# Antibody recognition of Nosema bombycis tRNA-intron lyase

Target, tRNA-intron lyase from Nosema bombycis: MVSLKSYAESLGFFVSDGFKYGVDLLLYTDHPSKVHSKYALLLDRNQSFFEIVAIQRVCCSVNKRLIFVKENEGKYEFYWIRRSINLNKKWDE

Starting antibody Fv, numbered sequentially along each chain: VH: QVQLVESGAEVKKPGSSVKVSCKASGGTFSRSGFSWVRQAPGQGPEWMGGITPRFGTIKYAPKFQGRVTITADDFAGTVYMELSSLRSEDTAMYYCAKLPDFFFDLTPDVWGKGTTVTVSS VL: QSVLTQPPSVSAAPGQKVTISCSGSSSNIGGNFVSWYQQLPGTAPKLLIYDNNYRPSGIPDRFSGSKSGTSATLGITGLQTGDEADYYCGTEDFGGSDYYVFGGGTKLTVL

The predicted pose of the binder on its target:
């Protein structure tokens, strides 16, 4: 099974940990010394709606795209969360 | 640095089809995304669609859905756009453009010089 | 008629500042990142600003971008005659299928 980090690197991204933003990984389109990270990857661990909303608010404030990642049978599925999640609604699949 | 070269200008009759090619060089084609954008005389650009060959995404603007086909040939390093059922309002400059990455960003980043398609009877 | 609305023209004297607005909706500007393009006469558009306010390498810092709600703004200070061009905003739209949209354009005249 390919790790999410290894998979993202195989696509051509530079990768760092996303601990500071409450996410798993940060993706860069060039060396991190030259550009800001563009994507924040959050692996599905059955987070609560509140947890996801908080992460999305942080990502929006620093112009990062929050990508929710599901793992199915050794393959990754990627979902871009494009706007703030309403606390009264489920994350849209 | 990626360079993009579109195929030569074409003159077509209404009702026919056109296929424009775009040769990409100076980068890794399989790790790139591409889009097609057209611009009619005196008008703003119109995004037609985009493709990410490695990730496998193909998207079309609603206006062109059903008339446009975008394909890629990794071996040739070439992206293609075919527009069918041509009308006079399809007369425009057609640009290929590289996307900033091959993931979710559809933004046309680096643009070719464009090629003219003229539809007249 | 464009999904993104820009004023058709703006003008200012050399050395002055100008702003160009771009109005959209929650399914485009409100939920996505905005780019700006400069198109000099007889040339292809050139990326000027991306991700709302970032400049590609080689773009001078007198060009700036900002976004608030469903609107975006391009700012140009220290206007030069070479800035005379058409300017377009662009962003993704996800109101239906995902696709990219441009504004109708703004012609900048430097008097």
């Amino acid at each position: 099974m390919v790790s999410l980090k290894s998979y993202a690197e195989s696509l051509g991204f530079f990768v760092s940990d996303g601990f500071k933003y409450g996410v798993d990984l940060l993706l860069y389109t060039d060396h991190p010394s030259k550009v800001h990270s563009k994507y924040a990857l959050l692996l599905d661990r059955n987070q609560s709606f509140f947890e996801i909303v908080a992460i999305q608010r942080v990502c929006c404030s620093v112009n990062k795209r929050l990508i929710f990642v599901k793992e199915n049978e050794g393959k990754y599925e990627f979902y871009w969360i494009r706007r703030s999640i309403n606390l009264n609604k489920k994350w849209d699949e | 640095q990626v360079q993009l070269v579109e195929s030569g200008a074409e003159v077509k009759k209404p009702g026919s089809s056109v296929k424009v090619s775009c040769k990409a060089s100076g980068g890794t084609f399989s790790r790139s995304g591409f889009s097609w954008v057209r611009q009619a005389p005196g008008q703003g650009p119109e995004w037609m669609g985009g493709i990410t060959p490695r990730f496998g995404t193909i998207k079309y603007a609603p206006k062109f859905q059903g008339r446009v086909t975008i394909t890629a040939d990794d071996f040739a390093g070439t992206v293609y756009m075919e527009l069918s059922s041509l009308r006079s309002e399809d007369t425009a400059m057609y640009y290929c453009a590289k996307l900033p990455d091959f993931f979710f960003d559809l933004t046309p980043d680096v643009w070719g010089k464009g090629t003219t398609v003229t539809v007249s009877s | 008629q464009s999904v993104l609305t820009q004023p058709p023209s703006v003008s200012a004297a050399p050395g002055q500042k100008v702003t160009i607005s771009c109005s959209g909706s929650s399914s485009n500007i409100g939920g996505n990142f905005v780019s700006w393009y400069q198109q000099l006469p007889g040339t292809a558009p050139k990326l000027l600003i991306y991700d709302n306010n970032y400049r590609p390498s080689g773009i001078p810092d007198r060009f700036s971008g900002s976004k608030s709600g469903t609107s975006a703004t391009l700012g140009i200070t220290g206007l030069q005659t070479g800035d005379e061009a058409d300017y377009y905003c662009g962003t993704e739209d996800f109101g239906g299928s995902d696709y990219y949209v441009f504004g109708g354009g703004t012609k900048l005249t430097v008097l």

All structures and binding effects were computed rather than measured.

## The light-chain face

The first candidate, VL F33->E/VL F94->Y, was predicted to bind far more weakly than the baseline, the running best design, which began as the starting Fv. VL F33 had rested against target N63, R65 and W80, and VL F94 against target R82 and R83. The candidate could not be placed reliably. Trading a ring for a carboxylate beside tryptophan may have been costly, but neither swap was tested alone.

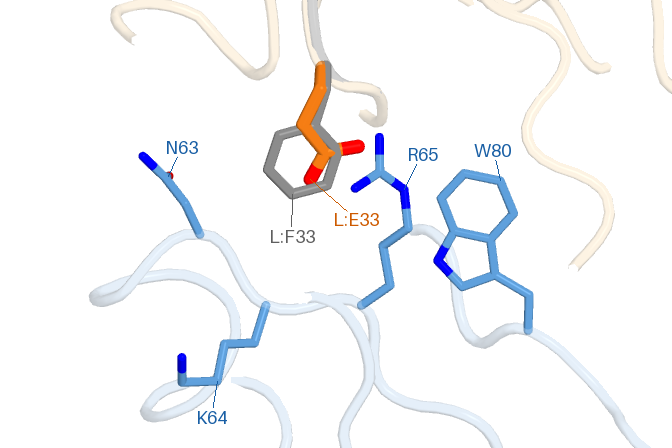
VL F33->E overlaid on the earlier pose, with the old side chain gray, the new one orange, and target N63, K64, R65 and W80 blue. Dashes in these pictures mark polar contacts in a single prediction; only those that persist from model to model count as bonds in the text.

With VL E92->Y, the modelled association deteriorated sharply. The glutamate had leaned on target W80 and formed a salt bridge with target R82. No dependable pose emerged for the candidate, plausibly because tyrosine added bulk and could not balance the arginine's charge.

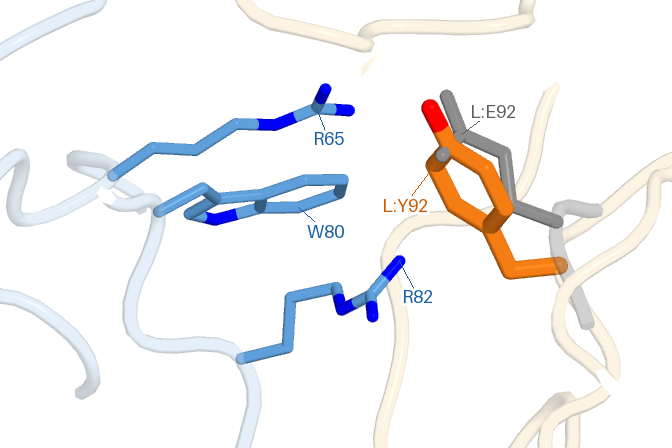
VL E92->Y beside target R65, W80 and R82.

Taken on its own, VL D51->T appeared to disfavor binding strongly in the prediction. The aspartate had paired with target R65, which a neutral threonine could not do, and the binding geometry became uncertain. This arginine, too, seemed to need an acidic partner.

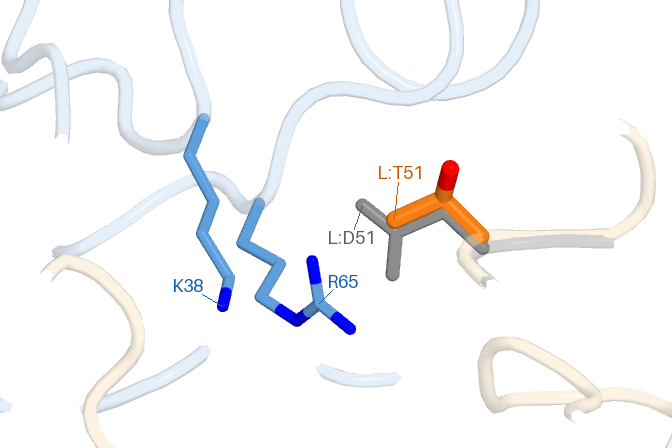
VL D51->T overlaid on the earlier pose, near target K38 and R65.

## CDR-H3 and the light-chain loops

The VH D101->Y/VL D98->N variant lost much of its predicted affinity. VH D101 had lain against target F13 and Y39, hydrogen-bonding to the latter and forming a salt bridge with target K38. VL D98 had paired with target R82. No trustworthy pose remained, and with both charges removed together, this candidate could not show which mattered.

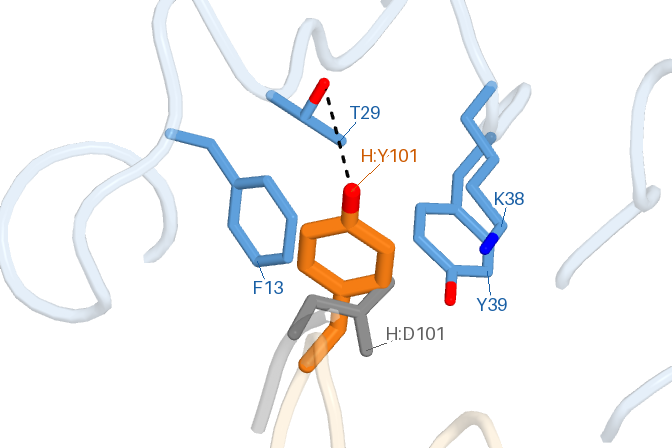
VH D101->Y among target F13, T29, K38 and Y39.

The computed grip of the VH P100->Y/VL N32->G variant tightened greatly, and it became the baseline. The proline had grazed target K38, and the tyrosine grazed target T29 as well. The glycine gave up the asparagine's faint contact with target W80 and R82.

Elsewhere, the VH F104 backbone hydrogen-bonded to target R65, VH D105 settled against that arginine, and VL N52 hydrogen-bonded to target N63. VH F55 left target F78, and VH D105 lost a backbone hydrogen bond to target Y39. Removing proline and introducing glycine both free the backbone, so either swap may have let the loops reseat.

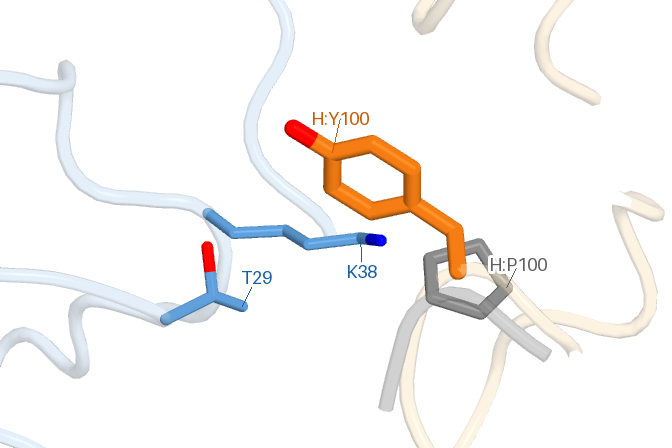
VH P100->Y near target T29 and K38.

## Polar contacts at the rim and center

According to the prediction, VL N53->T made the binder no better or worse at holding the target, and it was not retained. A hydrogen bond to target N63 gave way to a glancing contact, suggesting that this bond was dispensable.

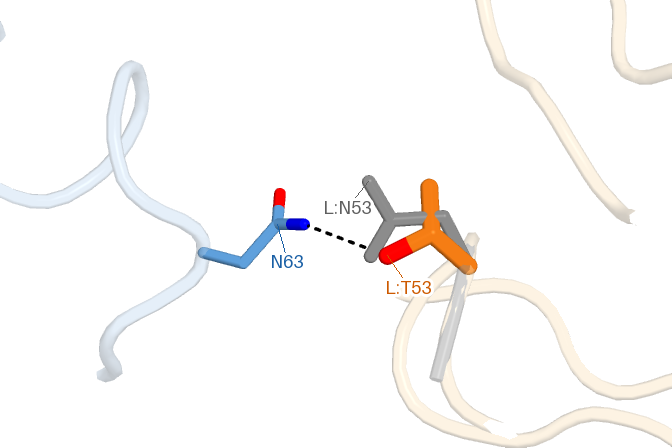
VL N53->T beside target N63.

Against the baseline, VH R54->K was computed to be about equivalent and was also set aside. Arginine had brushed target S10 and L11, whereas lysine brushed only the leucine. Either long, positive side chain apparently served at this loosely engaged position.

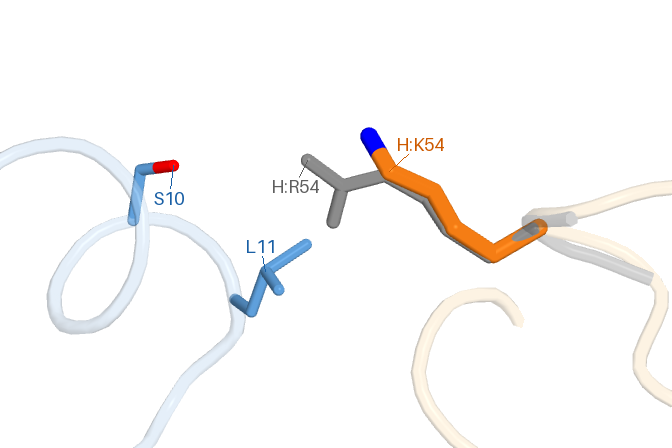
VH R54->K near target S10 and L11.

With VL D98->N, the predicted association held, and the baseline stayed unchanged. The salt bridge to target R82 dwindled to a marginal contact at no evident cost. This pointed to VH D101->Y as the damaging half of the earlier pair, although the baseline had since changed.

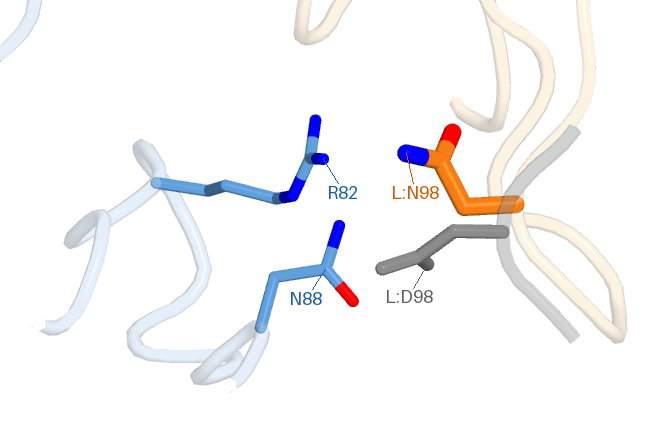
VL D98->N with target R82 and N88.

By itself, VH D105->R appeared to disfavor modelled binding severely. The aspartate had nestled against target K38 and R65, forming salt bridges with both. The candidate had no reliable pose, probably because a larger, positive side chain now faced like charges.

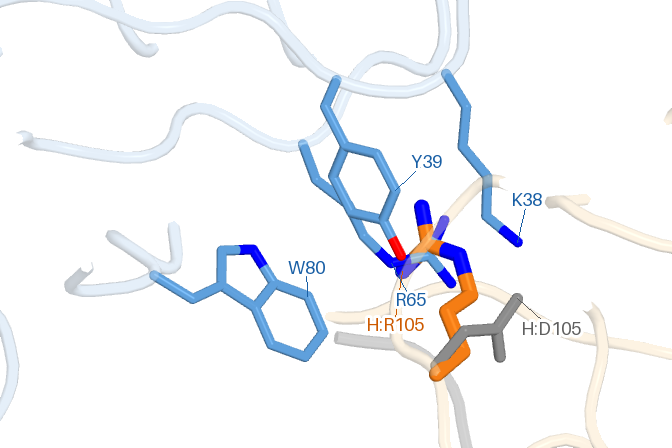
VH D105->R overlaid on the earlier pose, among target K38, Y39, R65 and W80.

## Around target L11

The VH R54->L variant lost predicted affinity and was dropped. Leucine kept only a slight touch on target L11, and VH D105 no longer lay closely against target R65. Since lysine had been tolerated with similarly sparse contact, charge or polarity may have mattered more here than packing.

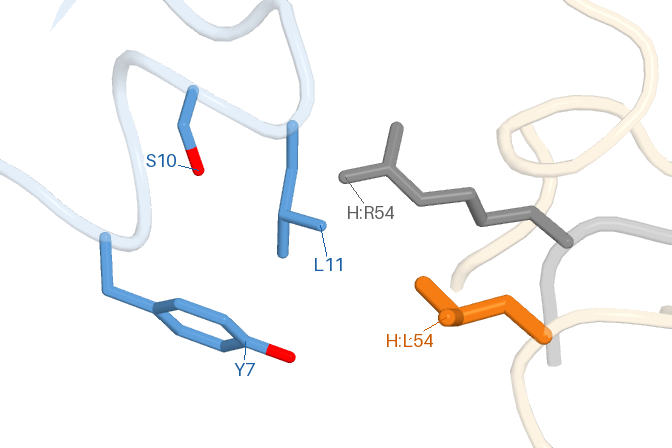
VH R54->L near target Y7, S10 and L11.

The modelled grip of the VH F102->I variant tightened, and the swap joined the baseline. Phenylalanine had pressed against target L11 and F13, which isoleucine only skimmed. However, VH R31 now met target G12, and VH R54 hydrogen-bonded to the side chain and backbone of target S10, although VH D105 lost its packing against target R65. The smaller residue may have let neighboring loops approach the target helix.

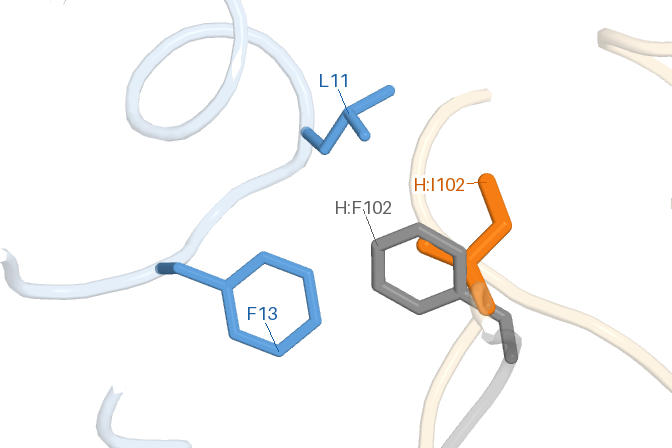
VH F102->I beside target L11 and F13.

## The aromatic contacts and the CDR-H3 loop

According to the prediction, VL F33->Y/VL F94->Y made the binder worse at holding the target. VL Y94 preserved the contact with target R82, but VL Y33 kept target R65 while losing target N63 and W80. Hydrogen bonds from VL D51 and VL N53 to target N63 also vanished. The hydroxyl at VL 33 was the likelier cause, though it was not isolated, and both phenylalanines stayed.

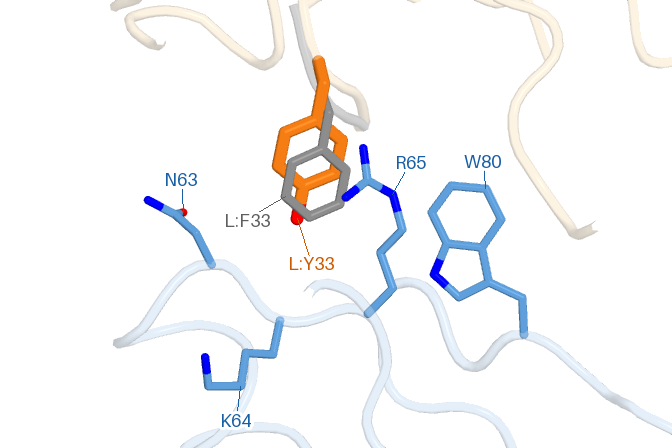
VL F33->Y with target N63, K64, R65 and W80.

VH Y100->Q was predicted to be roughly equivalent to the baseline, which kept its tyrosine. Ring contact with target T29 was exchanged for a hydrogen bond to target K38, suggesting that this position did not require an aromatic residue.

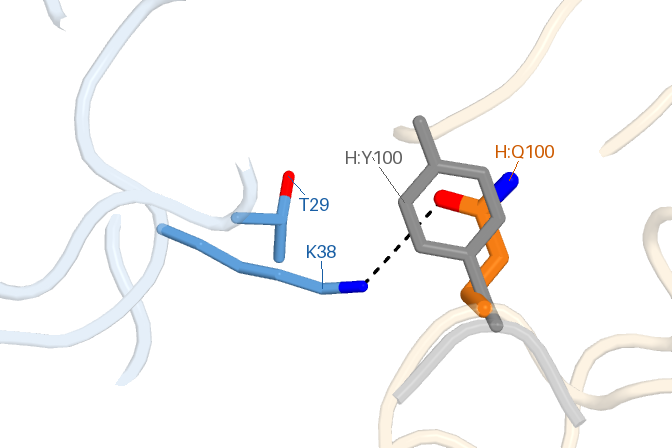
VH Y100->Q near target T29 and K38.

With VH F104->I, the computed association deteriorated greatly. Phenylalanine had spanned target Y39, I67, F78 and W80, with a backbone hydrogen bond to that tyrosine. Isoleucine retained only the packing against target Y39 and W80, and VH F103 lost touch with target L27. A shorter, branched side chain apparently could not cover this broad hydrophobic surface on the target's strands.

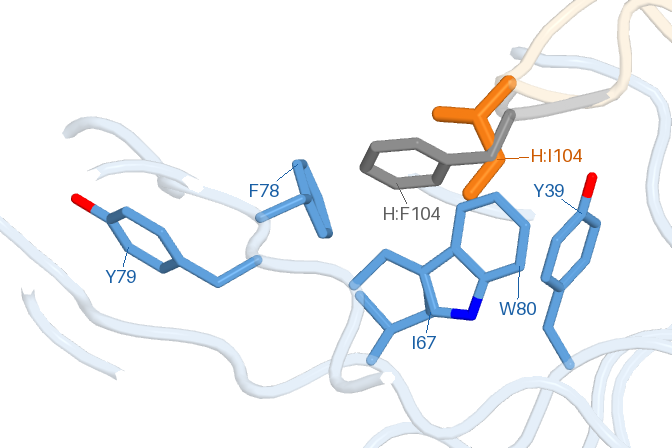
VH F104->I among target Y39, I67, F78, Y79 and W80.

Taken on its own, VH L99->R appeared to favor predicted binding, and it entered the baseline. Neither residue made lasting contact with the target. Farther away, VH F55 gained target W91 and E93, and VH T57 hydrogen-bonded to the backbone of target D92. VH R54 lost its packing on target L11, VL E92 left target W80, and VL D98 lost its salt bridge to target R82. The effect was presumably indirect, and the contacts did not reveal its mechanism.

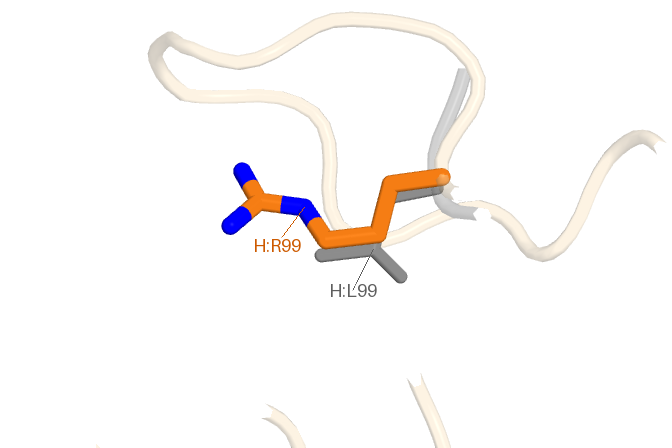
VH L99->R, with no target residue close enough to draw.

The VH D101->H variant lost a great deal of predicted affinity and was discarded. Histidine touched target F13 and T29 but lacked the salt bridge to target K38 and the packing and hydrogen bond with target Y39. Contacts around CDR-H2 reshuffled, and VH R31 left target G12. Together with the earlier tyrosine swap, this suggested that the site needed a compact carboxylate.

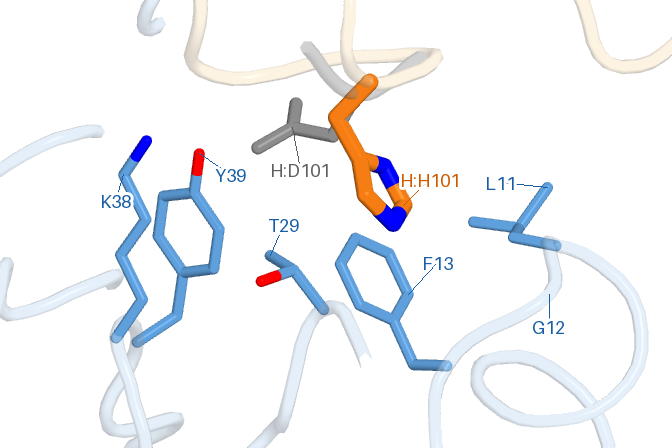
VH D101->H with target L11, G12, F13, T29, K38 and Y39.

## The whole interface

The best design carried VH L99->R/VH P100->Y/VH F102->I/VL N32->G and was predicted to bind far better than the start.

Final sequences: VH: QVQLVESGAEVKKPGSSVKVSCKASGGTFSRSGFSWVRQAPGQGPEWMGGITPRFGTIKYAPKFQGRVTITADDFAGTVYMELSSLRSEDTAMYYCAKRYDIFFDLTPDVWGKGTTVTVSS VL: QSVLTQPPSVSAAPGQKVTISCSGSSSNIGGGFVSWYQQLPGTAPKLLIYDNNYRPSGIPDRFSGSKSGTSATLGITGLQTGDEADYYCGTEDFGGSDYYVFGGGTKLTVL

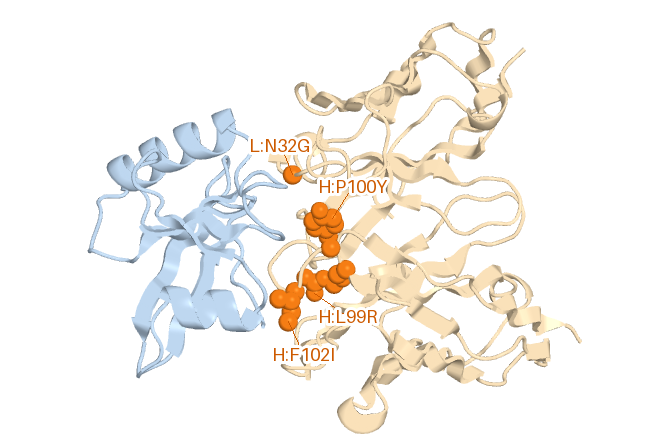
The final complex, with the target pale blue, the binder pale orange and side chains that differ from the start as orange spheres.

The predictions favored acids facing the target's basic residues. VH D101 and VH D105 engaged target K38, while VH D105 and VL D51 engaged target R65. VL E92 paired initially with target R82 and finally with target K89. The hydrophobic surface favored phenylalanine at VH 104, supported by the untested VH F103, and probably at VL 33.

Around these anchors, the predictions preferred isoleucine to phenylalanine at VH 102, arginine to leucine at VH 99, and a positive side chain at VH 54. They also favored replacing VH P100 together with introducing VL G32. VH Y100, VL N53 and VL D98 each tolerated a polar substitute. The changes to avoid were neutralizing or reversing the anchoring acids, replacing the VH 104 ring with isoleucine, placing leucine at VH 54, and making VL F33 and VL F94 more polar together.